The target is a transferase from Bacteroidota.

Target sequence: MKIGYGEIGIFDKQKSRSIWQVSGNVVFKGACNIGHGSKISVGDDGTLIFGDNFTITAETSLICYRKIEFGANCVLSWEILMMDTDLHTIKNSQGEVINYPKPIHVGDNVWIGCRSTILKGSTVSSGSIVAAGSLITKPLEGTKAIFGGSPVRILKENVRWQV

Starting minibinder sequence: MSLSERELSSQEMMVLASEIAEILGRELILSPKSDGRMRYTFEVDGERASITKPKGTPITGKEFVRYALEAYRRARQ

Backbone model:
């Protein structure tokens, strides 16, 4: 694993520090390379799972209060936000919490484009590409596809990508 | 040069955990809990080893490797 390591020349590395605040579980299945400026927060009840050969290029925030799981060979570009929680509770008029954290699941061989946001309850199936600037808020159906647009949809099917 | 006696930052712990998991070819679970003291739990294949440090006292590289490998050793029995 390499943290704070990156070769993207669009960031000032002196001001691009990595931050880790972990109170829960972090699972390492093998090699894990997290580029500079990334910020990882795992709450007491959170489990963050890095599949083998995992990469973040730079400047990505993961906020895990329940579960964020990555399969093998995933690549996150930069300035990505992933959070399985709203951080603050919302209660109805009866005092009941209505916005519990929900897991995020990312399959094997997924590429997530820069400045994308992946929120609680989302699923990105194996072999998929999330186009830059995407907002994912629910399970995406389909494999080996490019997802993007607003609202998100399949842009192209039957694709392969290579690092 | 020697990480064995040096106190680890959170970032260094995560780097070292990933390297150990890669070398062992096994899933490594790291659970650093703070509850009045710092408790670091390492798990391999359901077997655990833990070290407890006084509040504000980071784990050293030597301790980290020792306890991760202890969990691995228990898993192999």
């Amino acid at each position: 694993m390499k943290i704070g390591y990156g070769e993207i020349g669009i960031f000032d590395k002196q001001k691009s520090r990595s931050i880790w605040q972990v109170s829960g579980n972090v699972v390492f299945k093998g090699a894990c390379n997290i580029g500079h400026g990334s910020k990882i927060s795992v709450g007491d009840d959170g489990t963050l799972i890095f599949g083998d050969n995992f990469t973040i290029t730079a400047e990505t925030s993961l906020i895990c209060y329940r579960k964020i799981e990555f399969g093998a060979n995933c690549v996150l570009s930069w300035e990505i936000l992933m959070m399985d929680t709203d951080l603050h509770t919302i209660k109805n008029s009866q005092g009941e919490v209505i916005n519990y954290p929900k897991p995020i699941h990312v399959g094997d061989n997924v590429w997530i484009g820069c400045r994308s946001t992946i929120l609680k309850g989302s699923t990105v199936s194996s072999g998929s590409i999330v186009a830059a600037g995407s907002l994912i808020t629910k399970p995406l159906e389909g494999t080996k596809a490019i997802f993007g647009g607003s609202p998100v949809r399949i842009l192209k099917e039957n694709v392969r990508w290579q690092v | 040069m020697s990480l064995s006696e040096r106190e680890l930052s959170s970032q260094e712990m995560m780097v070292l955990a990933s390297e150990i998991a890669e070398i062992l070819g096994r899933e490594l679970i790291l659970s650093p809990k703070s509850d009045g003291r710092m408790r670091y739990t390492f798990e391999v294949d359901g077997e655990r080893a833990s070290i407890t440090k006084p509040k504000g006292t980071p784990i050293t590289g030597k301790e980290f490797v020792r306890y991760a490998l202890e969990a691995y050793r228990r898993a192999r029995q």

All structures and binding changes described here are computational predictions, not lab measurements.

## Variant 1

The starting binder, our initial working design, receives p.Met14Leu, p.Glu19Ala and p.Leu30Asp. In its first helix, Met14 rests against target Met1, Trp20, Val22 and Phe28, while Glu19 grazes target Met1. In its first strand, Leu30 pairs backbones with target Val26.

The predicted binding call is a large loss. The variant cannot be placed reliably on the target. A charge beside a hydrophobic surface could be costly, but the mutations' effects cannot be separated.

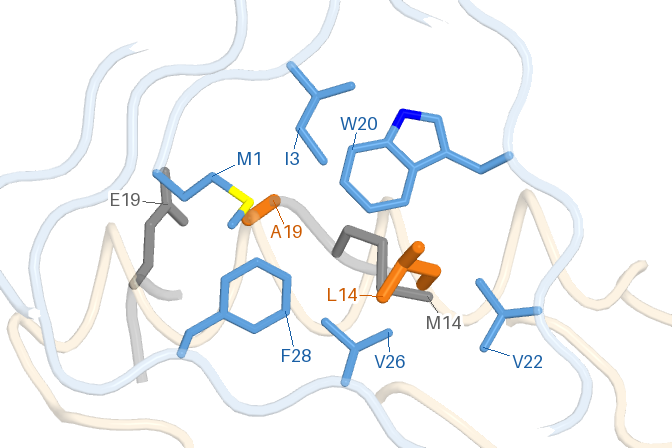
The p.Met14Leu and p.Glu19Ala sites, with old side chains gray, new ones orange, and target residues including Met1, Trp20 and Phe28 blue. In every panel, a dashed line is a polar contact in that particular model; the text counts only contacts that most of the models share.

## Variant 2

The first helix takes p.Gln11Arg, p.Met14Phe and p.Ala21Ser. Gln11 touches target Ile3, Met14 lies on the patch around target Trp20, and Ala21 meets target Phe28.

Predicted affinity increases, and this becomes the working design. Arg11 lies against target Trp20 and hydrogen-bonds to the backbone of target Ile34 and Gly35. Phe14 reaches target Trp20, Val22, Val26, Phe28, Ile34, Ile40 and Phe50. Ser21 adds hydrogen bonds to the backbone of target Phe28 and Gly30. Fuller hydrophobic packing and the new polar contacts may both contribute.

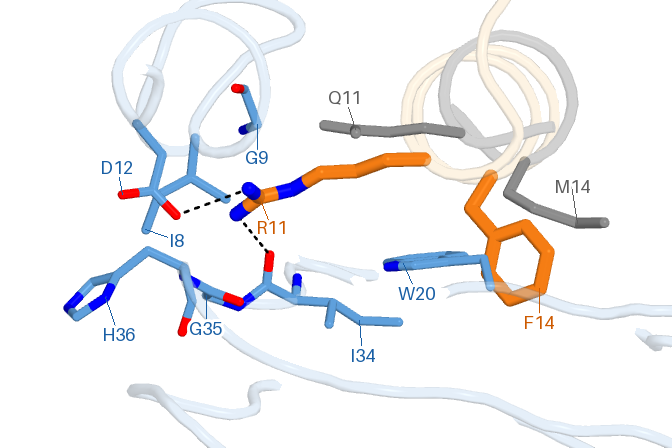
The p.Met14Phe and p.Gln11Arg sites with target Trp20, Ile34, Gly35 and His36.

## Variant 3

This variant combines p.Glu12Arg, p.Ala17Ser and p.Ile29Ser. On the binder's helix, Glu12 has no stable target contact and Ala17 touches target Phe28. Strand residue Ile29 leans on target Val27.

Engagement with the target likely fades sharply. No dependable bound arrangement emerges. Both serines put hydroxyls where nonpolar groups met, which may weaken packing.

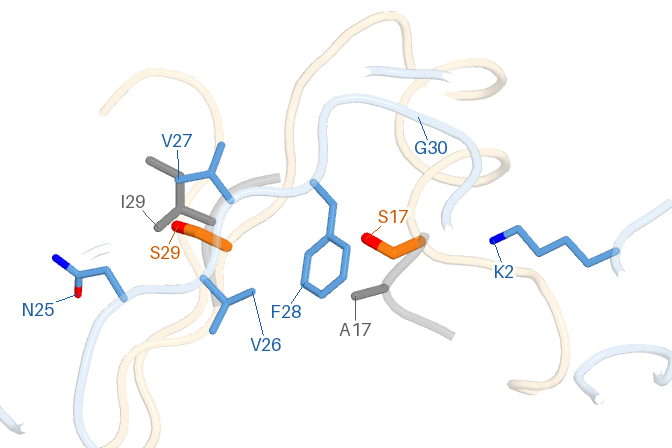
The p.Ala17Ser and p.Ile29Ser mutations, overlaid on the working design's pose, with target Val27 and Phe28.

## Variant 4

The mutations are p.Glu27Met, p.Leu28Met and p.Lys33Tyr. Binder loop residue Glu27 contacts target Val27 and Lys29. Along the strand, Leu28 pairs backbones with target Phe28, and Lys33 hydrogen-bonds to the backbone of target Ser23 and Asp44.

The variant is predicted to be a far worse binder than the working design. Its position on the target is uncertain, so contacts cannot explain the loss, though removing charges at both ends of the strand may matter.

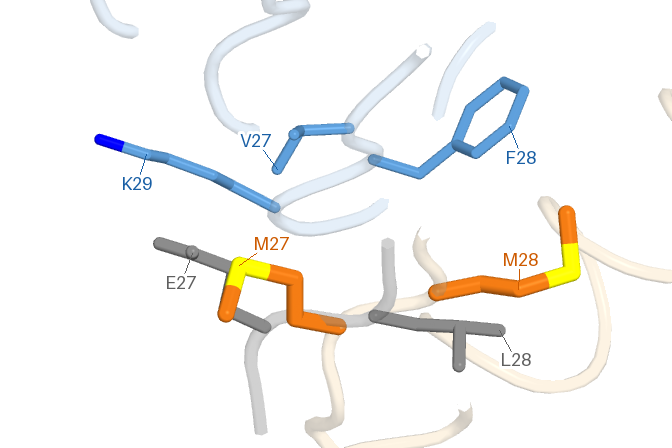
The p.Glu27Met and p.Leu28Met sites beside target Val27, Phe28 and Lys29.

## Variant 5

Here the binder carries p.Ala17Val, p.Glu22Arg and p.Glu27Val. Ala17 meets target Phe28, helix residue Glu22 touches target Gly30 and Ala31, and Glu27 lies against target Val27 and Lys29.

In the model, the binder appears to bind much less tightly. Val17 still meets target Phe28, but Arg22 has no lasting contact and Val27 of the binder keeps only target Lys29. The binder shifts, and its Arg11 leaves target Trp20. Extra bulk at position 17 or lost negative charge near target Lys29 could be responsible.

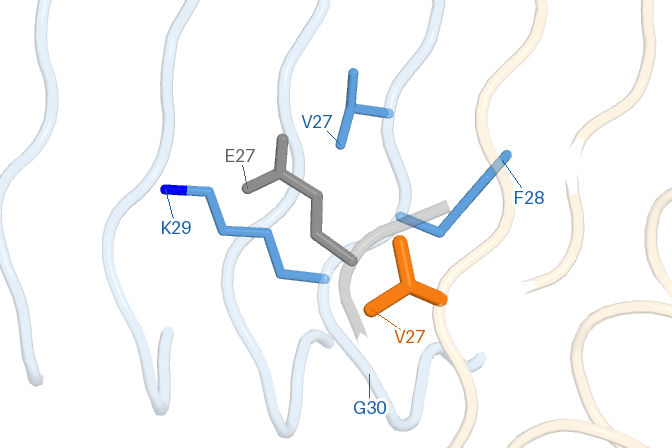
The p.Glu27Val site with target Val27, Phe28, Lys29 and Gly30.

## Variant 6

The single mutation p.Ser10Arg replaces a small helix residue that sits against target Trp20.

By computation, the change hurts binding. Arg10 keeps that contact and adds a hydrogen bond to the backbone of target Trp20, but binder Phe14 loses target Ile34. The long side chain may disturb nearby packing by more than its new bond repays.

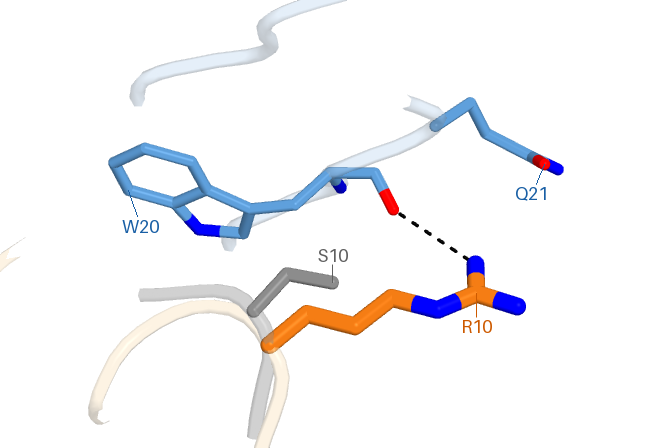
The p.Ser10Arg site with target Trp20 and Gln21.

## Variant 7

This variant brings together p.Ser10Asn, p.Ala17Leu and p.Leu28Ile. Binder Ser10 touches target Trp20, while Ala17 and Leu28 meet target Phe28 through packing and backbone pairing, respectively.

The computed binding call is a large loss. The model finds no convincing placement. Leucine may be too bulky for the space alanine occupies, although that mutation is not tested alone.

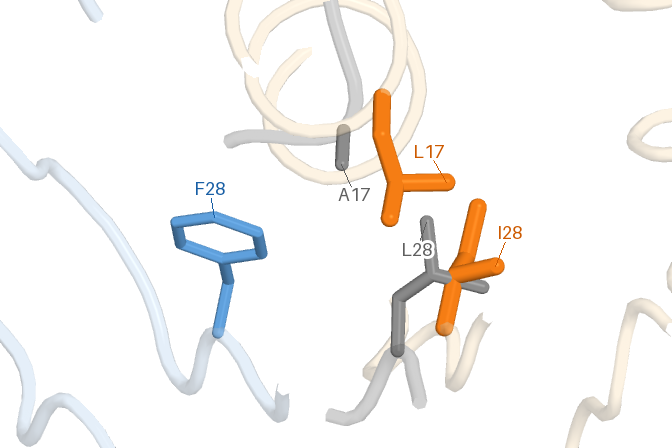
The p.Leu28Ile and p.Ala17Leu sites around target Phe28.

## Variant 8

Now p.Glu27Met appears alone, replacing the loop glutamate that contacts target Val27 and Lys29.

Predicted affinity falls far below that of the working design. Met27 touches the same residues, so the contacts do not explain the drop. A plausible cause is lost attraction to the positive target Lys29, which also fits variants 4 and 5.

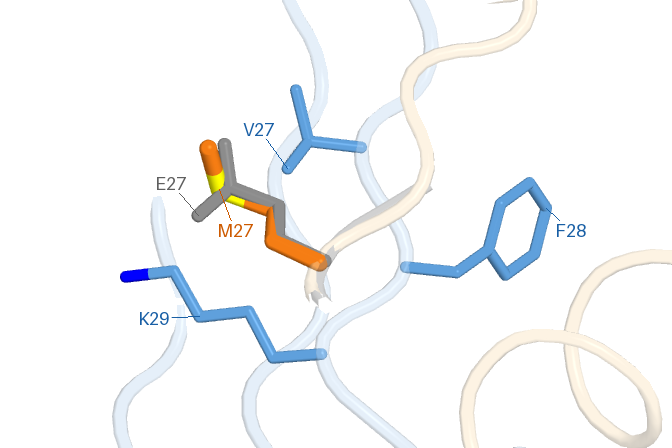
The p.Glu27Met site next to target Val27, Phe28 and Lys29.

## Variant 9

The binder takes p.Phe14Leu, p.Ser31Thr and p.Lys33Arg. Phe14 spans the target's hydrophobic patch. On the strand, Ser31 hydrogen-bonds to target Asn25, and Lys33 to the backbone of target Ser23 and Asp44.

Engagement is expected to weaken greatly. Leu14 retains only target Trp20 and Phe28. Thr31 preserves its hydrogen bond, whereas Arg33 merely brushes the target. Leucine probably underfills the patch, and losing the lysine's bonds may add to the cost.

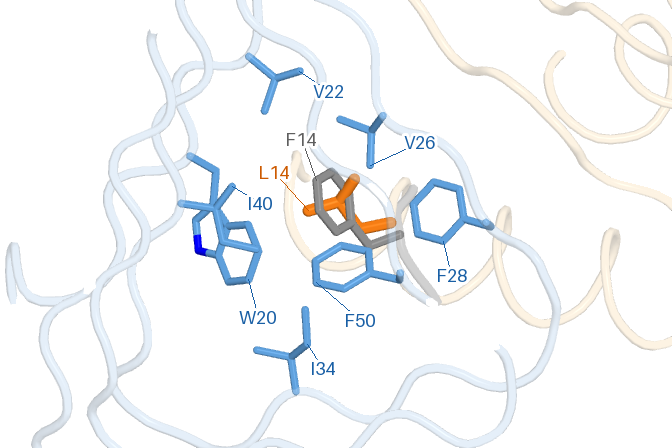
The p.Phe14Leu site amid target Trp20, Val22, Val26, Phe28, Ile34, Ile40 and Phe50.

## Variant 10

The mutation p.Ser18Gly removes a helix side chain that rests on target Ala31 and Cys32.

This variant is a better predicted binder and becomes the working design. Gly18 only skims target Phe28, Gly30, Ala31 and Cys32, so no added contact accounts for the gain. Glycine usually destabilizes helices, but here it may let the helix sit more comfortably against the target.

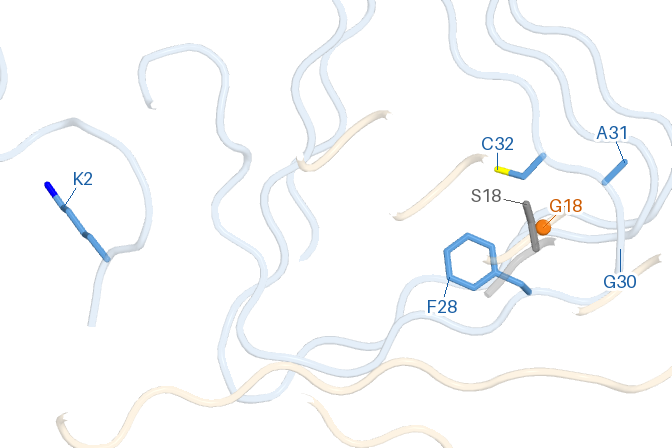
The p.Ser18Gly site facing target Phe28, Gly30, Ala31 and Cys32.

## Variant 11

The mutations are p.Glu19Gln, p.Pro32Asn and p.Gly56Glu. Binder strand residue Pro32 touches target Val22. Neither Glu19 in the helix nor Gly56 in a loop holds a steady target contact.

The modelled binder appears to bind more tightly, and all three mutations join the working design. Asn32 pairs backbones with target Val22, while Gln19 and Glu56 stay off the interface. Binder Ser10 gains a backbone bond with target Ser18, and Lys33 a salt bridge with target Asp44, though Ser31 loses its bond to target Asn25. Proline lacks an amide hydrogen, so replacing it plausibly helps by extending the strand pairing, but the other mutations may contribute.

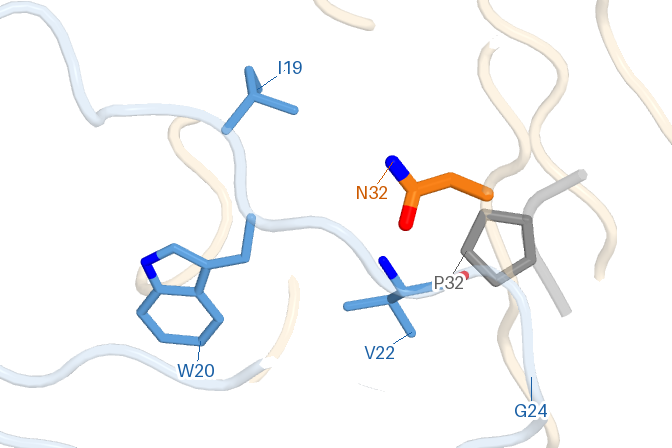
The p.Pro32Asn site with target Ile19, Trp20, Val22 and Gly24.

## Variant 12

This variant has p.Ser10Leu, p.Asn32Trp and p.Tyr40Leu. Binder Ser10 hydrogen-bonds to the backbone of target Ser18 and Trp20, and Asn32 to that of target Val22. Tyr40, in the binder's second strand, has no regular target partner.

The combination is predicted to hurt binding. Leu10 keeps only packing against target Trp20. Trp32 touches target Val22 and Ser23, but its backbone bond moves to target Gly24, and binder Phe14 loses target Val22. The added hydrophobic bulk seems a poor trade for the original hydrogen bonds.

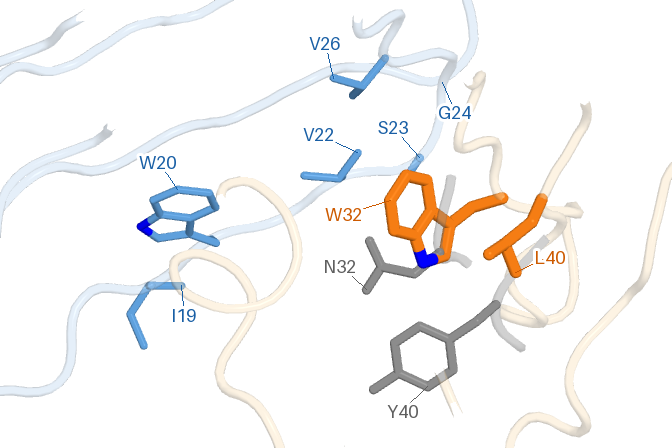
The p.Asn32Trp and p.Tyr40Leu sites with target Trp20, Val22, Ser23 and Gly24.

## Variant 13

On its own, p.Asn32Leu changes the strand residue whose backbone pairs with target Val22.

The predicted binding call is essentially no change, and the working design keeps Asn32. Leu32 preserves the backbone bond and adds packing against target Val22. This suggests that the backbone matters more here than the choice between these side chains.

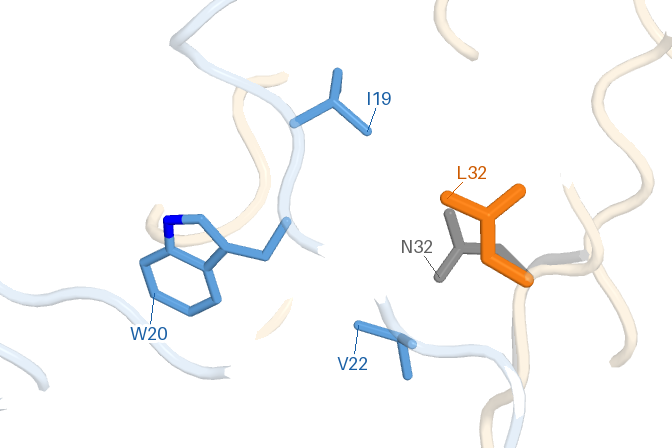
The p.Asn32Leu site beside target Ile19, Trp20 and Val22.

## Variant 14

Here p.Phe14Ile and p.Leu28Val accompany p.Asn32Leu. Binder Phe14 covers the hydrophobic patch, while Leu28 and Asn32 pair backbones with target Phe28 and Val22, respectively.

Computed affinity drops steeply relative to the working design. Both strand bonds survive, but Ile14 reaches only target Trp20, Phe28, Cys32 and Ile34, and binder Ser10 loses its hydrogen bonds. Since p.Asn32Leu is neutral alone, suspicion falls on the other mutations, particularly the loss of the aromatic ring.

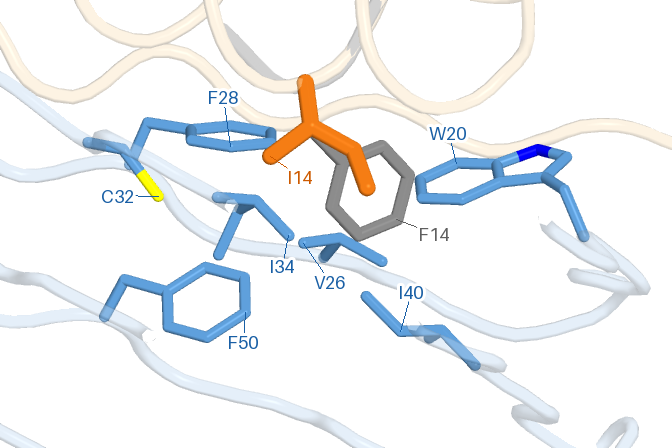
The p.Phe14Ile site with target Trp20, Phe28, Cys32 and Ile34.

## Variant 15

The binder receives p.Ala17Arg, p.Glu22Asn and p.Lys33Met. Ala17 touches target Phe28 and Glu22 touches target Gly30. Lys33 bonds to the backbone of target Ser23 and forms a salt bridge with target Asp44.

Predicted engagement fades markedly. No trustworthy complex results. Arginine may crowd target Phe28, and methionine cannot replace lysine's charged group.

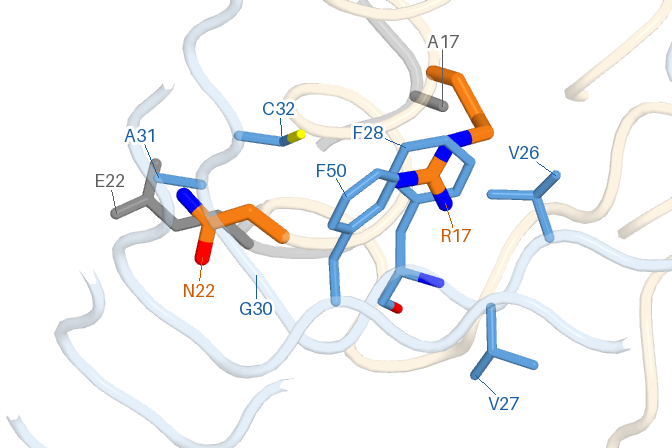
The p.Ala17Arg and p.Glu22Asn mutations, overlaid on the working design's pose, with target Phe28, Gly30 and Ala31.

## Variant 16

The lone mutation p.Phe14Glu replaces the ring that contacts target Trp20, Phe28 and their nonpolar neighbors.

The variant is modelled as a far worse binder than the working design. It has no reliable binding position. Burying a carboxylate among hydrophobic side chains is costly, which supports reading binder Phe14 as an anchor.

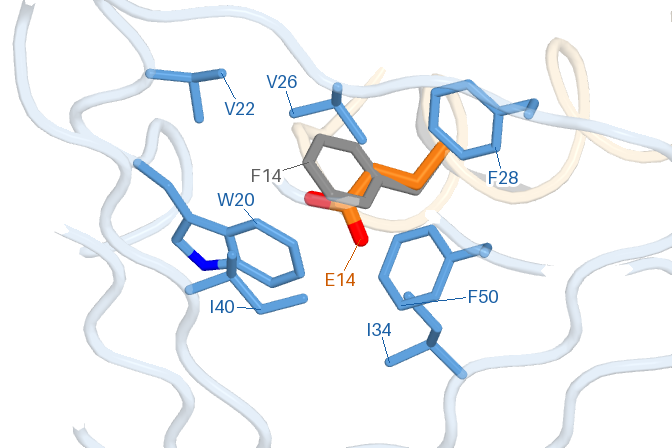
The p.Phe14Glu mutation, overlaid on the working design's pose, with target Trp20, Phe28, Ile34, Ile40 and Phe50.

## Variant 17

This variant combines p.Ser10Arg, p.Phe14Leu and p.Ser31Asn. Binder Ser10 holds the target loop from Ser18 to Trp20, Phe14 fills the hydrophobic patch, and Ser31 lightly touches target Val22 through Asn25.

In the prediction, the binder appears to bind less tightly. Its position shifts, Arg10 has no stable contact, and Leu14 meets only target Phe28, Ile34 and Ile40. Asn31 hydrogen-bonds to target Asn25, but binder Lys33 loses its salt bridge. Weaker anchoring of the helix probably outweighs the new bond.

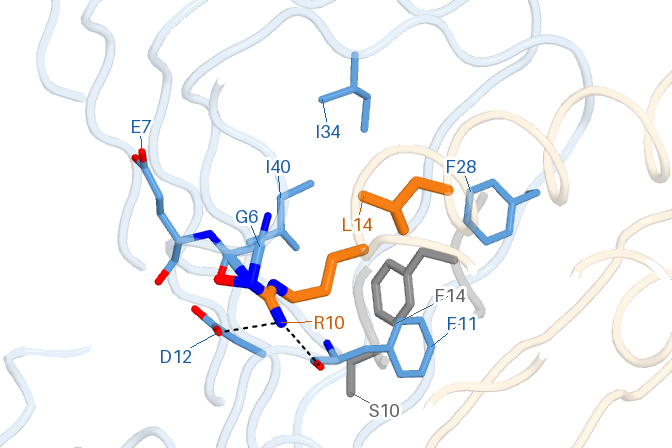
The p.Phe14Leu and p.Ser10Arg sites with target residues including Phe28, Ile34 and Ile40.

## Variant 18

The mutations are p.Ala17Phe, p.Glu22Val and p.Leu30Ile. Binder Ala17 and Leu30 both touch target Phe28, Leu30 also pairs backbones with target Val26, and Glu22 meets target Gly30.

Together they are predicted to hurt binding severely. The model cannot settle on a bound position. Crowding at position 17 is a possible cause, though every replacement of that alanine comes with other mutations.

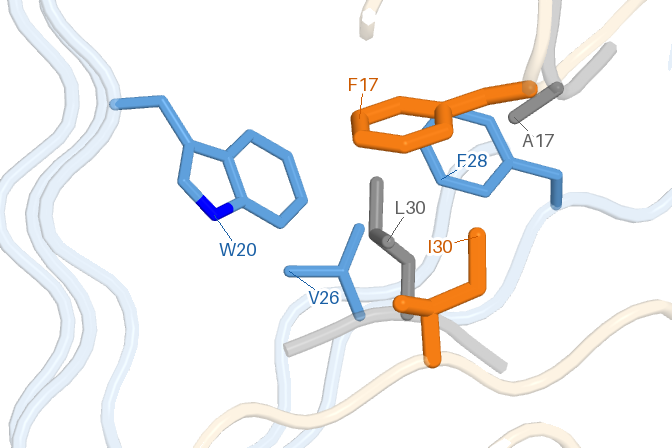
The p.Leu30Ile and p.Ala17Phe sites with target Trp20, Val26 and Phe28.

## The resulting design

Variant 11 is the best overall, with predicted binding far better than the starting binder's. It carries p.Gln11Arg, p.Met14Phe, p.Ser18Gly, p.Glu19Gln, p.Ala21Ser, p.Pro32Asn and p.Gly56Glu.

Final sequence: MSLSERELSSREMFVLAGQISEILGRELILSNKSDGRMRYTFEVDGERASITKPKETPITGKEFVRYALEAYRRARQ

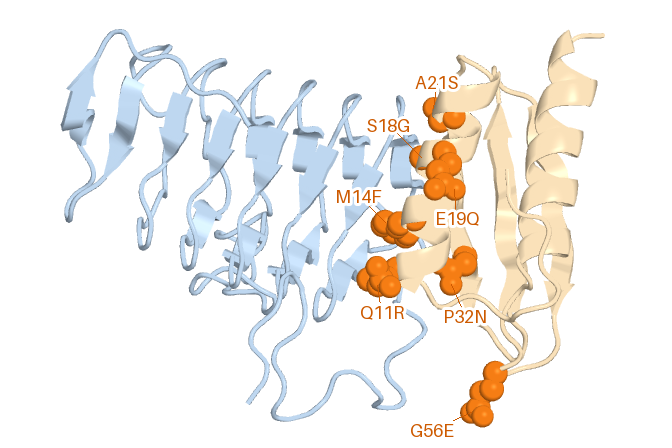
The final complex, with the target pale blue, the binder pale orange, and side chains that differ from the start as orange spheres.

## What the target wants

The predictions favor a binder helix that sets an aromatic Phe14 into the hydrophobic patch around target Trp20, Phe28 and Ile34. Around it they favor small residues: Ser10, Gly18 and, on less direct evidence, Ala17 and Ser21. Binder Arg11 adds packing and a hydrogen bond to the target backbone, although its contribution is not isolated.

Alongside the helix, they favor a strand whose positions 28, 30 and 32 pair backbones with target Phe28, Val26 and Val22. Asparagine and leucine serve about equally at 32, where proline cannot donate a backbone hydrogen bond. Salt bridges flank this strand, from binder Glu27 to target Lys29 and from binder Lys33 to target Asp44.

The clearest things to avoid are a negative charge at binder position 14, loss of the acid at 27 and arginine at 10. Combined mutations also argue against aliphatic replacements for Phe14, bulk at 17, polar residues at 29 or 30, and replacing Lys33.